Mutational analysis of a minibinder against a GIY-YIG endonuclease domain

The target is the GIY-YIG domain of probable intron-encoded endonuclease 1 from Neurospora crassa.

Target sequence: DKGGIYSFINTVNNNQYIGSAKDFYLRLNEHLENKKSNIALQKAFTKYGLDKFIFCIYEYFTYESKIISHKALTDLETSYINRFNFDNLYNF

Starting binder sequence: MEEIEIFKFKNYPIALVGYIEKDENGKEIDPPIVFLKIFKDKKAMESFGEDEIKELVKIIKEKMEKNKIKPKPIKLEKEFDDVVKEVKKR

Predicted complex (target, then binder):
Amino acid sequence: DKGGIYSFINTVNNNQYIGSAKDFYLRLNEHLENKKSNIALQKAFTKYGLDKFIFCIYEYFTYESKIISHKALTDLETSYINRFNFDNLYNF
Amino acid sequence: MEEIEIFKFKNYPIALVGYIEKDENGKEIDPPIVFLKIFKDKKAMESFGEDEIKELVKIIKEKMEKNKIKPKPIKLEKEFDDVVKEVKKR
């Protein structure tokens, strides 16, 4: 399983959605199928077209053999979100 | 010195892109940039080349620089294999 921090970047206006995943492939498919996705991101997909977006990997997250922690991944995601101007994030 | 790898999927209008910058000695200057671009159709993907990729990389780099994000180094070959495997399932 490959996970970490990702972004869907709107290449028209440079807004983005920042997320985290234990498995990038599962999460990407969830967004593309609008399952457990984000309302603002989905509205942007509809308004601009999916072909205006890129899916960018910001960081891989490696689980240690002794630890599986959703909190560690969530904290990492939050640290990435806090580095961007909230007005440019679909997350809010 | 720029190294660009493009994988255009045969059955889907999707391209996987890896972008690496190296110095004169072959040492990576910045972490590789890896992204996936979805196209409206295969005709649009056929025209997607290095010039288009460099423009997208510029957008990604500007976001990272303006927001002080320095992603950790990744090994490009592994990222391609993992993404290709998942895309082919769809």

Every structure and every effect on binding described here comes from computation, and none has been measured.

1. The first step makes p.Asp82Glu in helix 3 of the binder, where the aspartate rests against target Lys2. The mutation is predicted to be tolerated, with no advantage over the starting design. The longer glutamate forms a salt bridge with Lys2, but charge pairs must compete with water, which may be why this one adds so little. The starting design is retained.

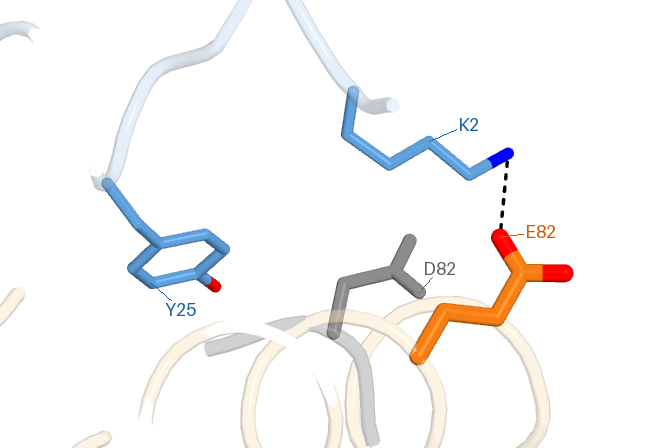
Binder p.Asp82Glu beside target Lys2 and Tyr25, with the old side chain in gray, the new one in orange and target residues in blue. Each close-up shows one of several predicted models, with close polar atoms joined by dashes; the description keeps to bonds found in a majority of the models.

2. The pair p.Lys40Met/p.Ile69Ala alters two binder loop residues: Lys40 touches target Asp51, and Ile69 lies against target Tyr80 and Phe84. The predicted effect is neutral, and neither mutation is kept. The binder adopts a different pose, in which Met40 grazes target Tyr58 and Ala69 has no lasting partner. The similar outcome therefore does not show that the old side chains are dispensable in the original pose.

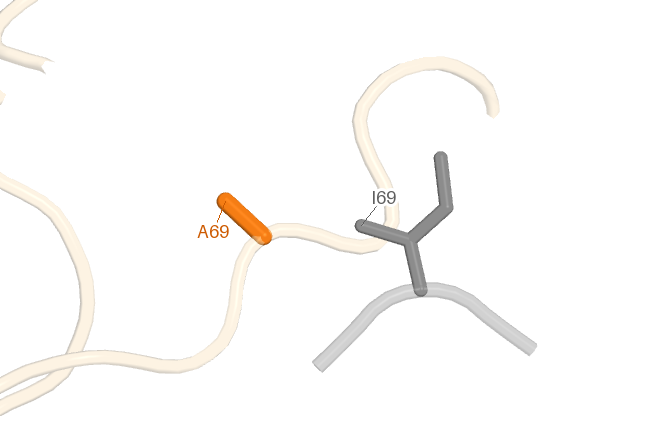
The site of p.Ile69Ala, with the old binder overlaid on the new pose and no target residue near enough to draw.

3. In binder strand 3, p.Lys37Tyr replaces a lysine that hydrogen-bonds to the backbone of target Asp51 and leans on target Ile54. The variant is a far poorer predicted binder and is set aside. It cannot be placed reliably on the target, so its contacts are unknown. A rigid ring probably cannot reproduce the way flexible lysine lies along Ile54 while reaching a backbone carbonyl.

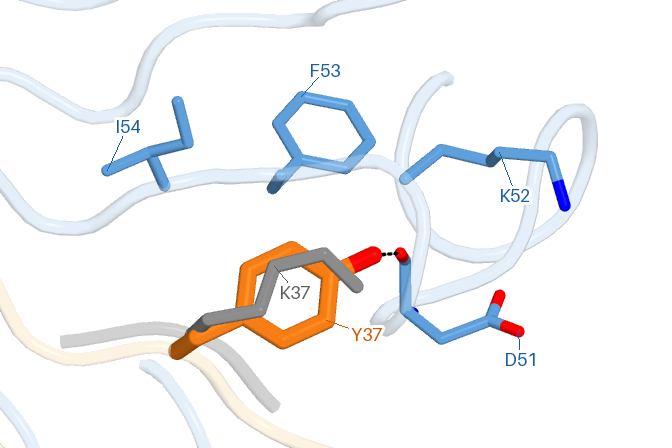
Binder p.Lys37Tyr with target Asp51, Lys52, Phe53 and Ile54.

4. The step p.Leu56Arg/p.Lys63Met changes binder helix 2. Leu56 contacts target Ile54, while Lys63 meets target Ile9, Asn14 and Gln16 and hydrogen-bonds to the Asn14 backbone. The combination is predicted to be severely damaging and is dropped. No dependable model of the complex emerges. A bulky charge beside Ile54 and the loss of a hydrogen bond could both contribute, but their effects cannot be separated.

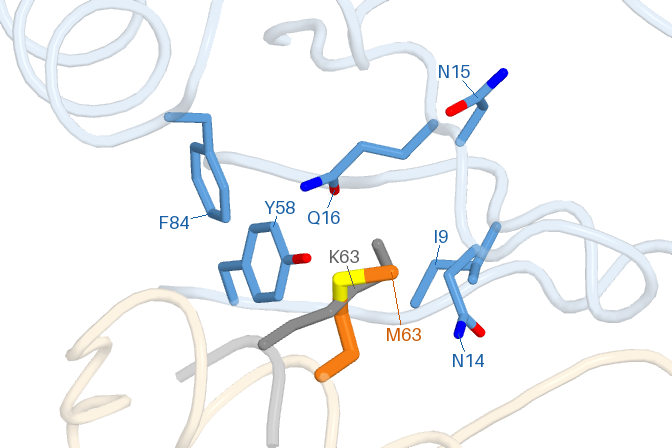
Binder p.Lys63Met among target Ile9, Asn14, Asn15, Gln16, Tyr58 and Phe84.

5. Made alone, p.Lys63Ile replaces the same binder lysine beside target Ile9, Asn14 and Gln16. This variant is expected to be a stronger binder and becomes the best design so far. Ile63 keeps Ile9 and Asn14 as neighbors and reaches target Phe84, giving up Gln16 and the hydrogen bond. Elsewhere, binder Asn67 leaves target Arg83, and binder Lys72 loses its salt bridge to target Glu59. Nonpolar packing against Ile9 and Phe84 apparently outweighs these losses, so the missing hydrogen bond alone is unlikely to explain step 4.

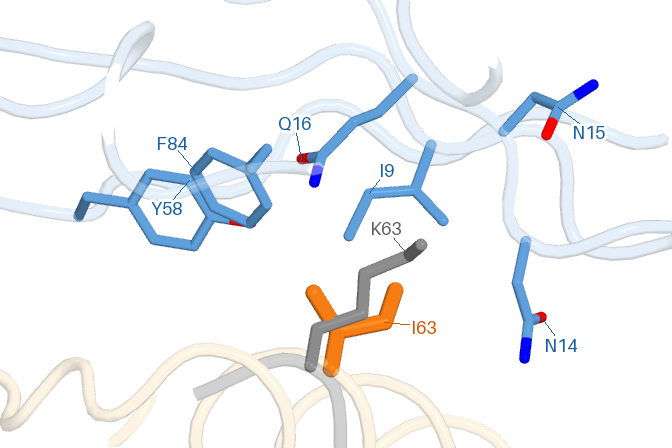
Binder p.Lys63Ile among target Ile9, Asn14, Asn15, Gln16, Tyr58 and Phe84.

6. Next along binder helix 2, p.Met64Val shortens a side chain that lies against target Tyr58. The predicted effect is strongly negative, so methionine stays. The variant has no trustworthy pose from which to read contacts. Valine may be too short to reach the tyrosine, and its branch next to the backbone may suit this turn of the helix poorly.

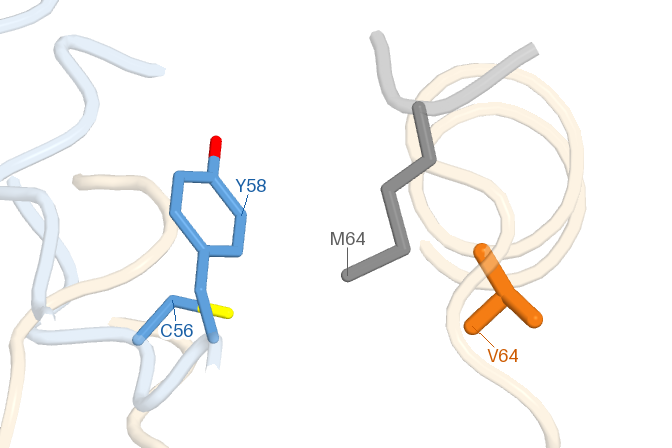
The p.Met64Val variant overlaid on the earlier design's pose, with target Cys56 and Tyr58.

7. In the binder loop after helix 2, p.Lys68Gly removes the side chain of a residue that only brushes target Arg83. Predicted binding is essentially unchanged, and the mutation is not adopted. Glycine keeps the same marginal contact, which suggests that the lysine side chain contributes little here.

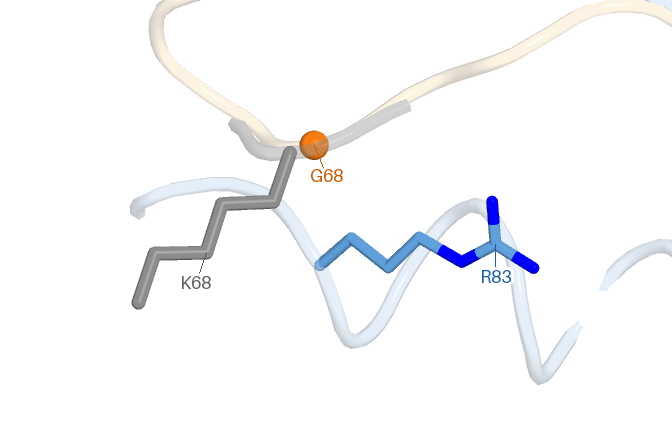
Binder p.Lys68Gly near target Arg83.

8. The mutation p.Ile60Arg puts a charge into binder helix 2, where isoleucine contacts target Ile54 and Cys56. It is predicted to be tolerated, though it is not carried forward. Arg60 keeps only Cys56, and binder Ile69 parts from target Tyr80. Meanwhile binder Tyr12 gains target Leu32, and binder Asp82 forms a salt bridge with target Lys2. These scattered gains and losses may roughly cancel.

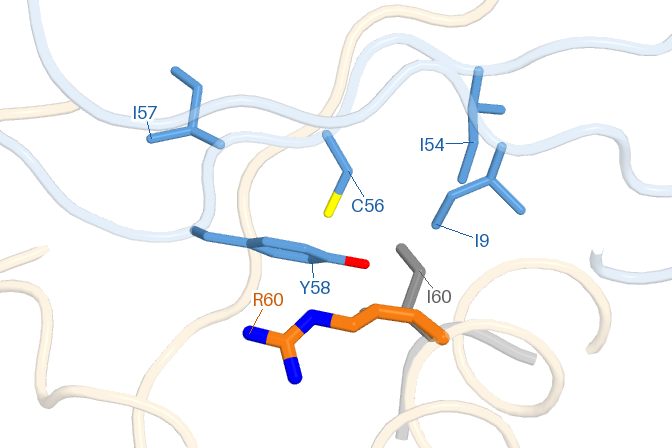
Binder p.Ile60Arg with target Ile9, Ile54, Cys56, Ile57 and Tyr58.

9. In p.Lys10His/p.Met64Lys, the binder gives up a loop lysine that forms a salt bridge with target Glu33, along with the methionine on target Tyr58. The variant is expected to bind about as well as the best design so far, which is retained. His10 hydrogen-bonds to target Asn29 and Glu33, perhaps compensating for the salt bridge, and Lys64 still lies against Tyr58. Compared with valine in step 6, this hints that position 64 accepts a long, unbranched, helix-favoring side chain, although the accompanying mutation could mask a cost.

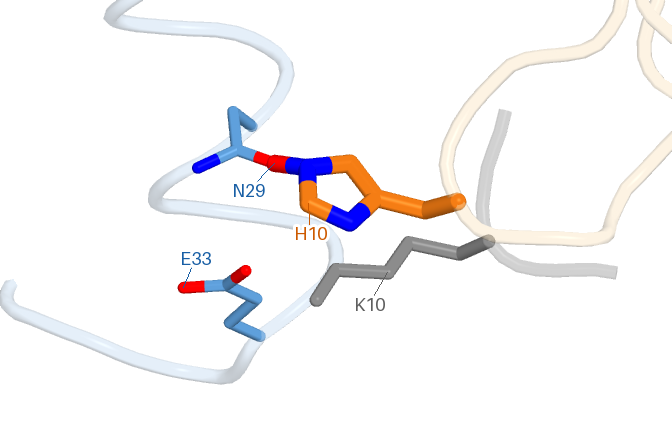
Binder p.Lys10His with target Asn29 and Glu33.

10. Binder Ile59, in helix 2, touches target Thr11 and is replaced in p.Ile59Lys. The predicted effect is neutral, and isoleucine is kept. The lysine preserves the Thr11 contact and adds a hydrogen bond to target Asn14, while binder Val83 loses contact with target Tyr25. The small polar neighbors of position 59 seem to accommodate either kind of side chain.

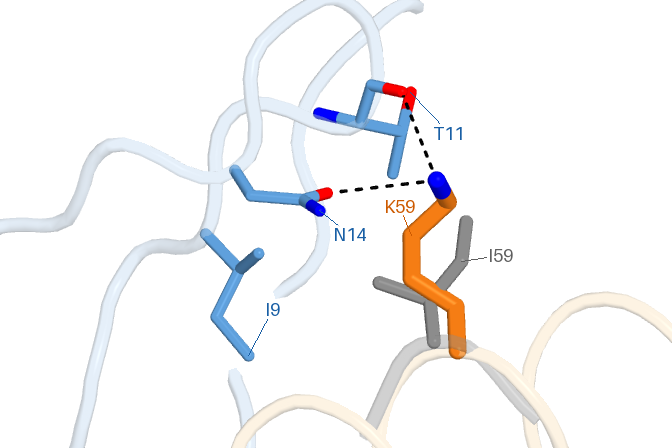
Binder p.Ile59Lys beside target Ile9, Thr11 and Asn14.

11. The step p.Tyr12Ile/p.Lys40His changes a tyrosine in binder strand 2 that contacts target Leu50, together with the loop lysine beside target Asp51. The result is expected to be a much weaker binder and is discarded. The pose shifts: Ile12 has no persistent contact, and His40 sits against target Glu59, hydrogen-bonding to target Tyr80 and the Tyr58 backbone. These new bonds apparently cannot make up for the former arrangement. Both variants that replace Lys40 change pose, but neither isolates its role.

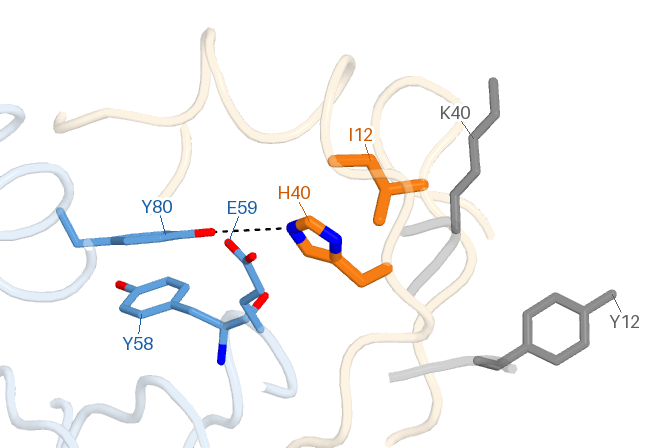
Binder p.Tyr12Ile/p.Lys40His with target Tyr58, Glu59 and Tyr80, the old binder overlaid on the new pose.

12. Two binder strands change in p.Ile6Lys/p.Val34Leu. Ile6, in strand 1, makes no consistent target contact, whereas Val34, in strand 3, touches target Ile57 and shares a backbone hydrogen bond with it. The pair is predicted to be advantageous, and both mutations are carried forward. Leu34 preserves these interactions and extends to target Tyr60. Binder Tyr12 gains target Leu32, although binder Arg90 approaches the like charge of target Lys2. Fuller nonpolar packing by leucine is a plausible cause, but a contribution from Lys6 cannot be excluded.

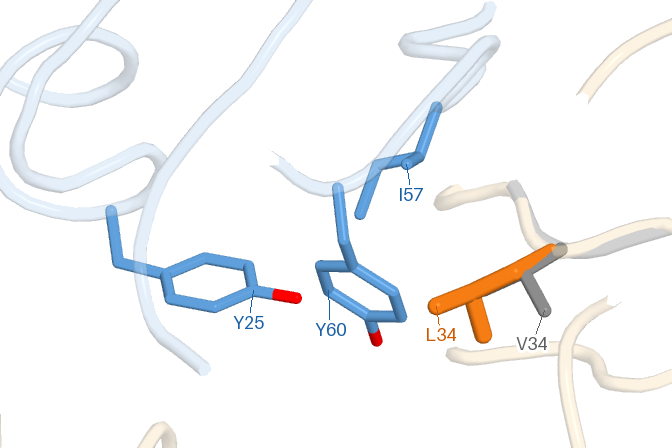
Binder p.Val34Leu with target Tyr25, Ile57 and Tyr60.

13. The mutation p.Leu76Asp falls in a binder loop, at a residue with no regular partner on the target. The variant is a better predicted binder and becomes the best design so far. Asp76 has no such partner either, so direct contacts do not explain the result. Elsewhere, binder Ile38 gains target Leu32, binder Ile69 meets target Tyr58, and binder Lys72 forms a backbone hydrogen bond with that tyrosine. Binder Tyr12 and Met64 lose target Leu50 and Tyr58, respectively, and binder Glu79 is no longer near the like charge of target Asp1. Aspartate may act indirectly, favoring a loop shape that pairs with the target backbone.

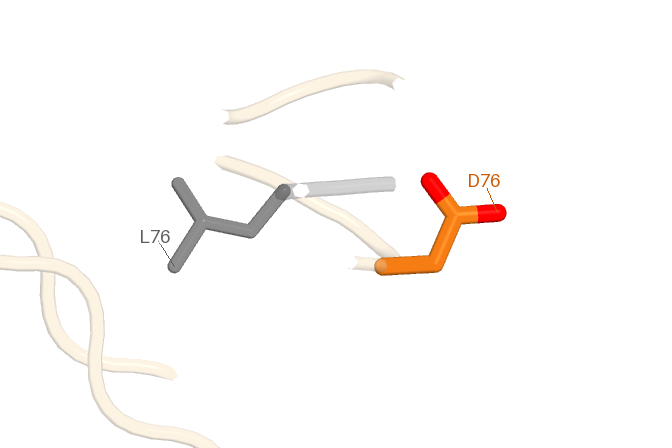
The site of p.Leu76Asp, with no target residue near enough to draw.

14. Back in binder helix 2, p.Leu56Lys replaces a leucine that now contacts target Thr11 and Ile54. The mutation is predicted to be tolerated, without a gain, and is not kept. Lysine touches both residues, presumably through the hydrocarbon part of its chain. A positive charge here is thus unlikely to be the whole explanation for step 4, although the rest of the binder has since changed.

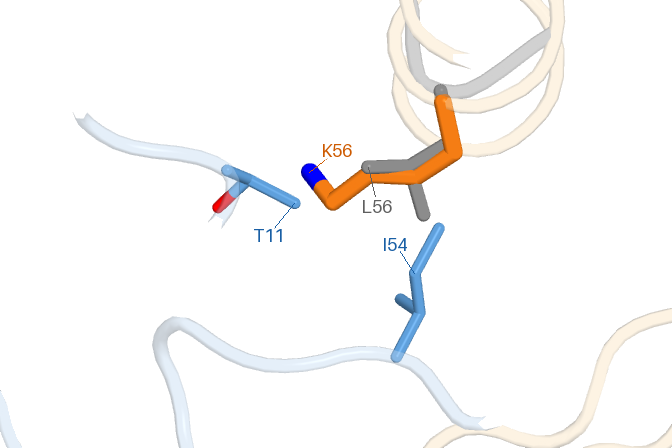
Binder p.Leu56Lys with target Thr11 and Ile54.

15. At the same position, p.Leu56His substitutes a polar ring for the leucine against target Thr11 and Ile54. Expected binding stays about the same, and leucine remains. Histidine only skims the two residues, and binder Ile69 loses target Tyr58. Close packing at position 56 therefore appears to matter little in this design.

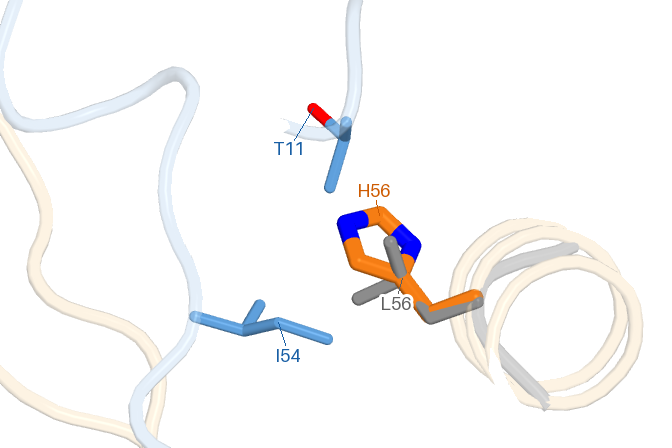
Binder p.Leu56His with target Thr11 and Ile54.

16. The mutation p.Lys10Arg conserves the charge of a binder loop residue that now rests on target Asn29. The variant is neither a better nor a poorer predicted binder, and lysine is retained. Arginine makes the same contact, so its larger charged group seems to add nothing useful.

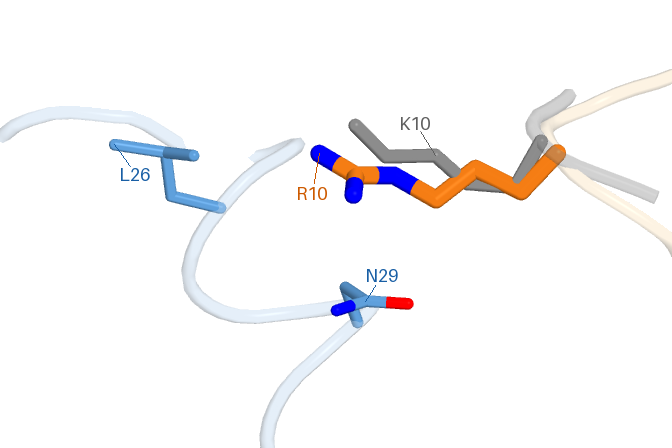
Binder p.Lys10Arg near target Leu26 and Asn29.

The best design overall comes from step 13. It carries p.Ile6Lys/p.Val34Leu/p.Lys63Ile/p.Leu76Asp and is a far better predicted binder than the starting design, with a confidently modelled interface.

Final binder sequence: MEEIEKFKFKNYPIALVGYIEKDENGKEIDPPILFLKIFKDKKAMESFGEDEIKELVKIIKEIMEKNKIKPKPIKDEKEFDDVVKEVKKR

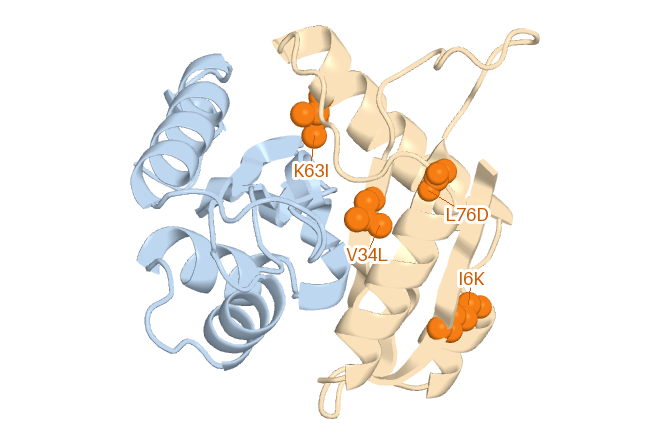
The whole final complex, with the target in pale blue, the binder in pale orange and side chains that differ from the start as orange spheres.

For this target, the predictions favor backbone pairing surrounded by nonpolar packing. Binder Leu34, Leu36 and Lys72 form backbone hydrogen bonds with target Ile57, Phe55 and Tyr58, respectively, and binder Lys37 reaches the backbone of target Asp51. Binder Phe35 and Ile60 cover target Ile54 and Cys56, while isoleucine is preferred to lysine at position 63, against target Ile9 and Phe84. Binder Phe9 and Tyr12 lay aromatic rings on the target helix bearing Leu32, and binder helix 3 covers target Tyr25 and Tyr60. Aspartate is favored over leucine at binder position 76, as is Leu34 over valine when introduced with Lys6.

Binder positions 10, 56, 59, 60, 68 and 82 each accept at least one alternative, and extra polar contacts from 59 or 82 bring no predicted gain. The predictions favor keeping lysine at binder position 37 and a long, flexible side chain at 64. They argue against tyrosine at 37, valine at 64, and the combinations p.Leu56Arg/p.Lys63Met and p.Tyr12Ile/p.Lys40His.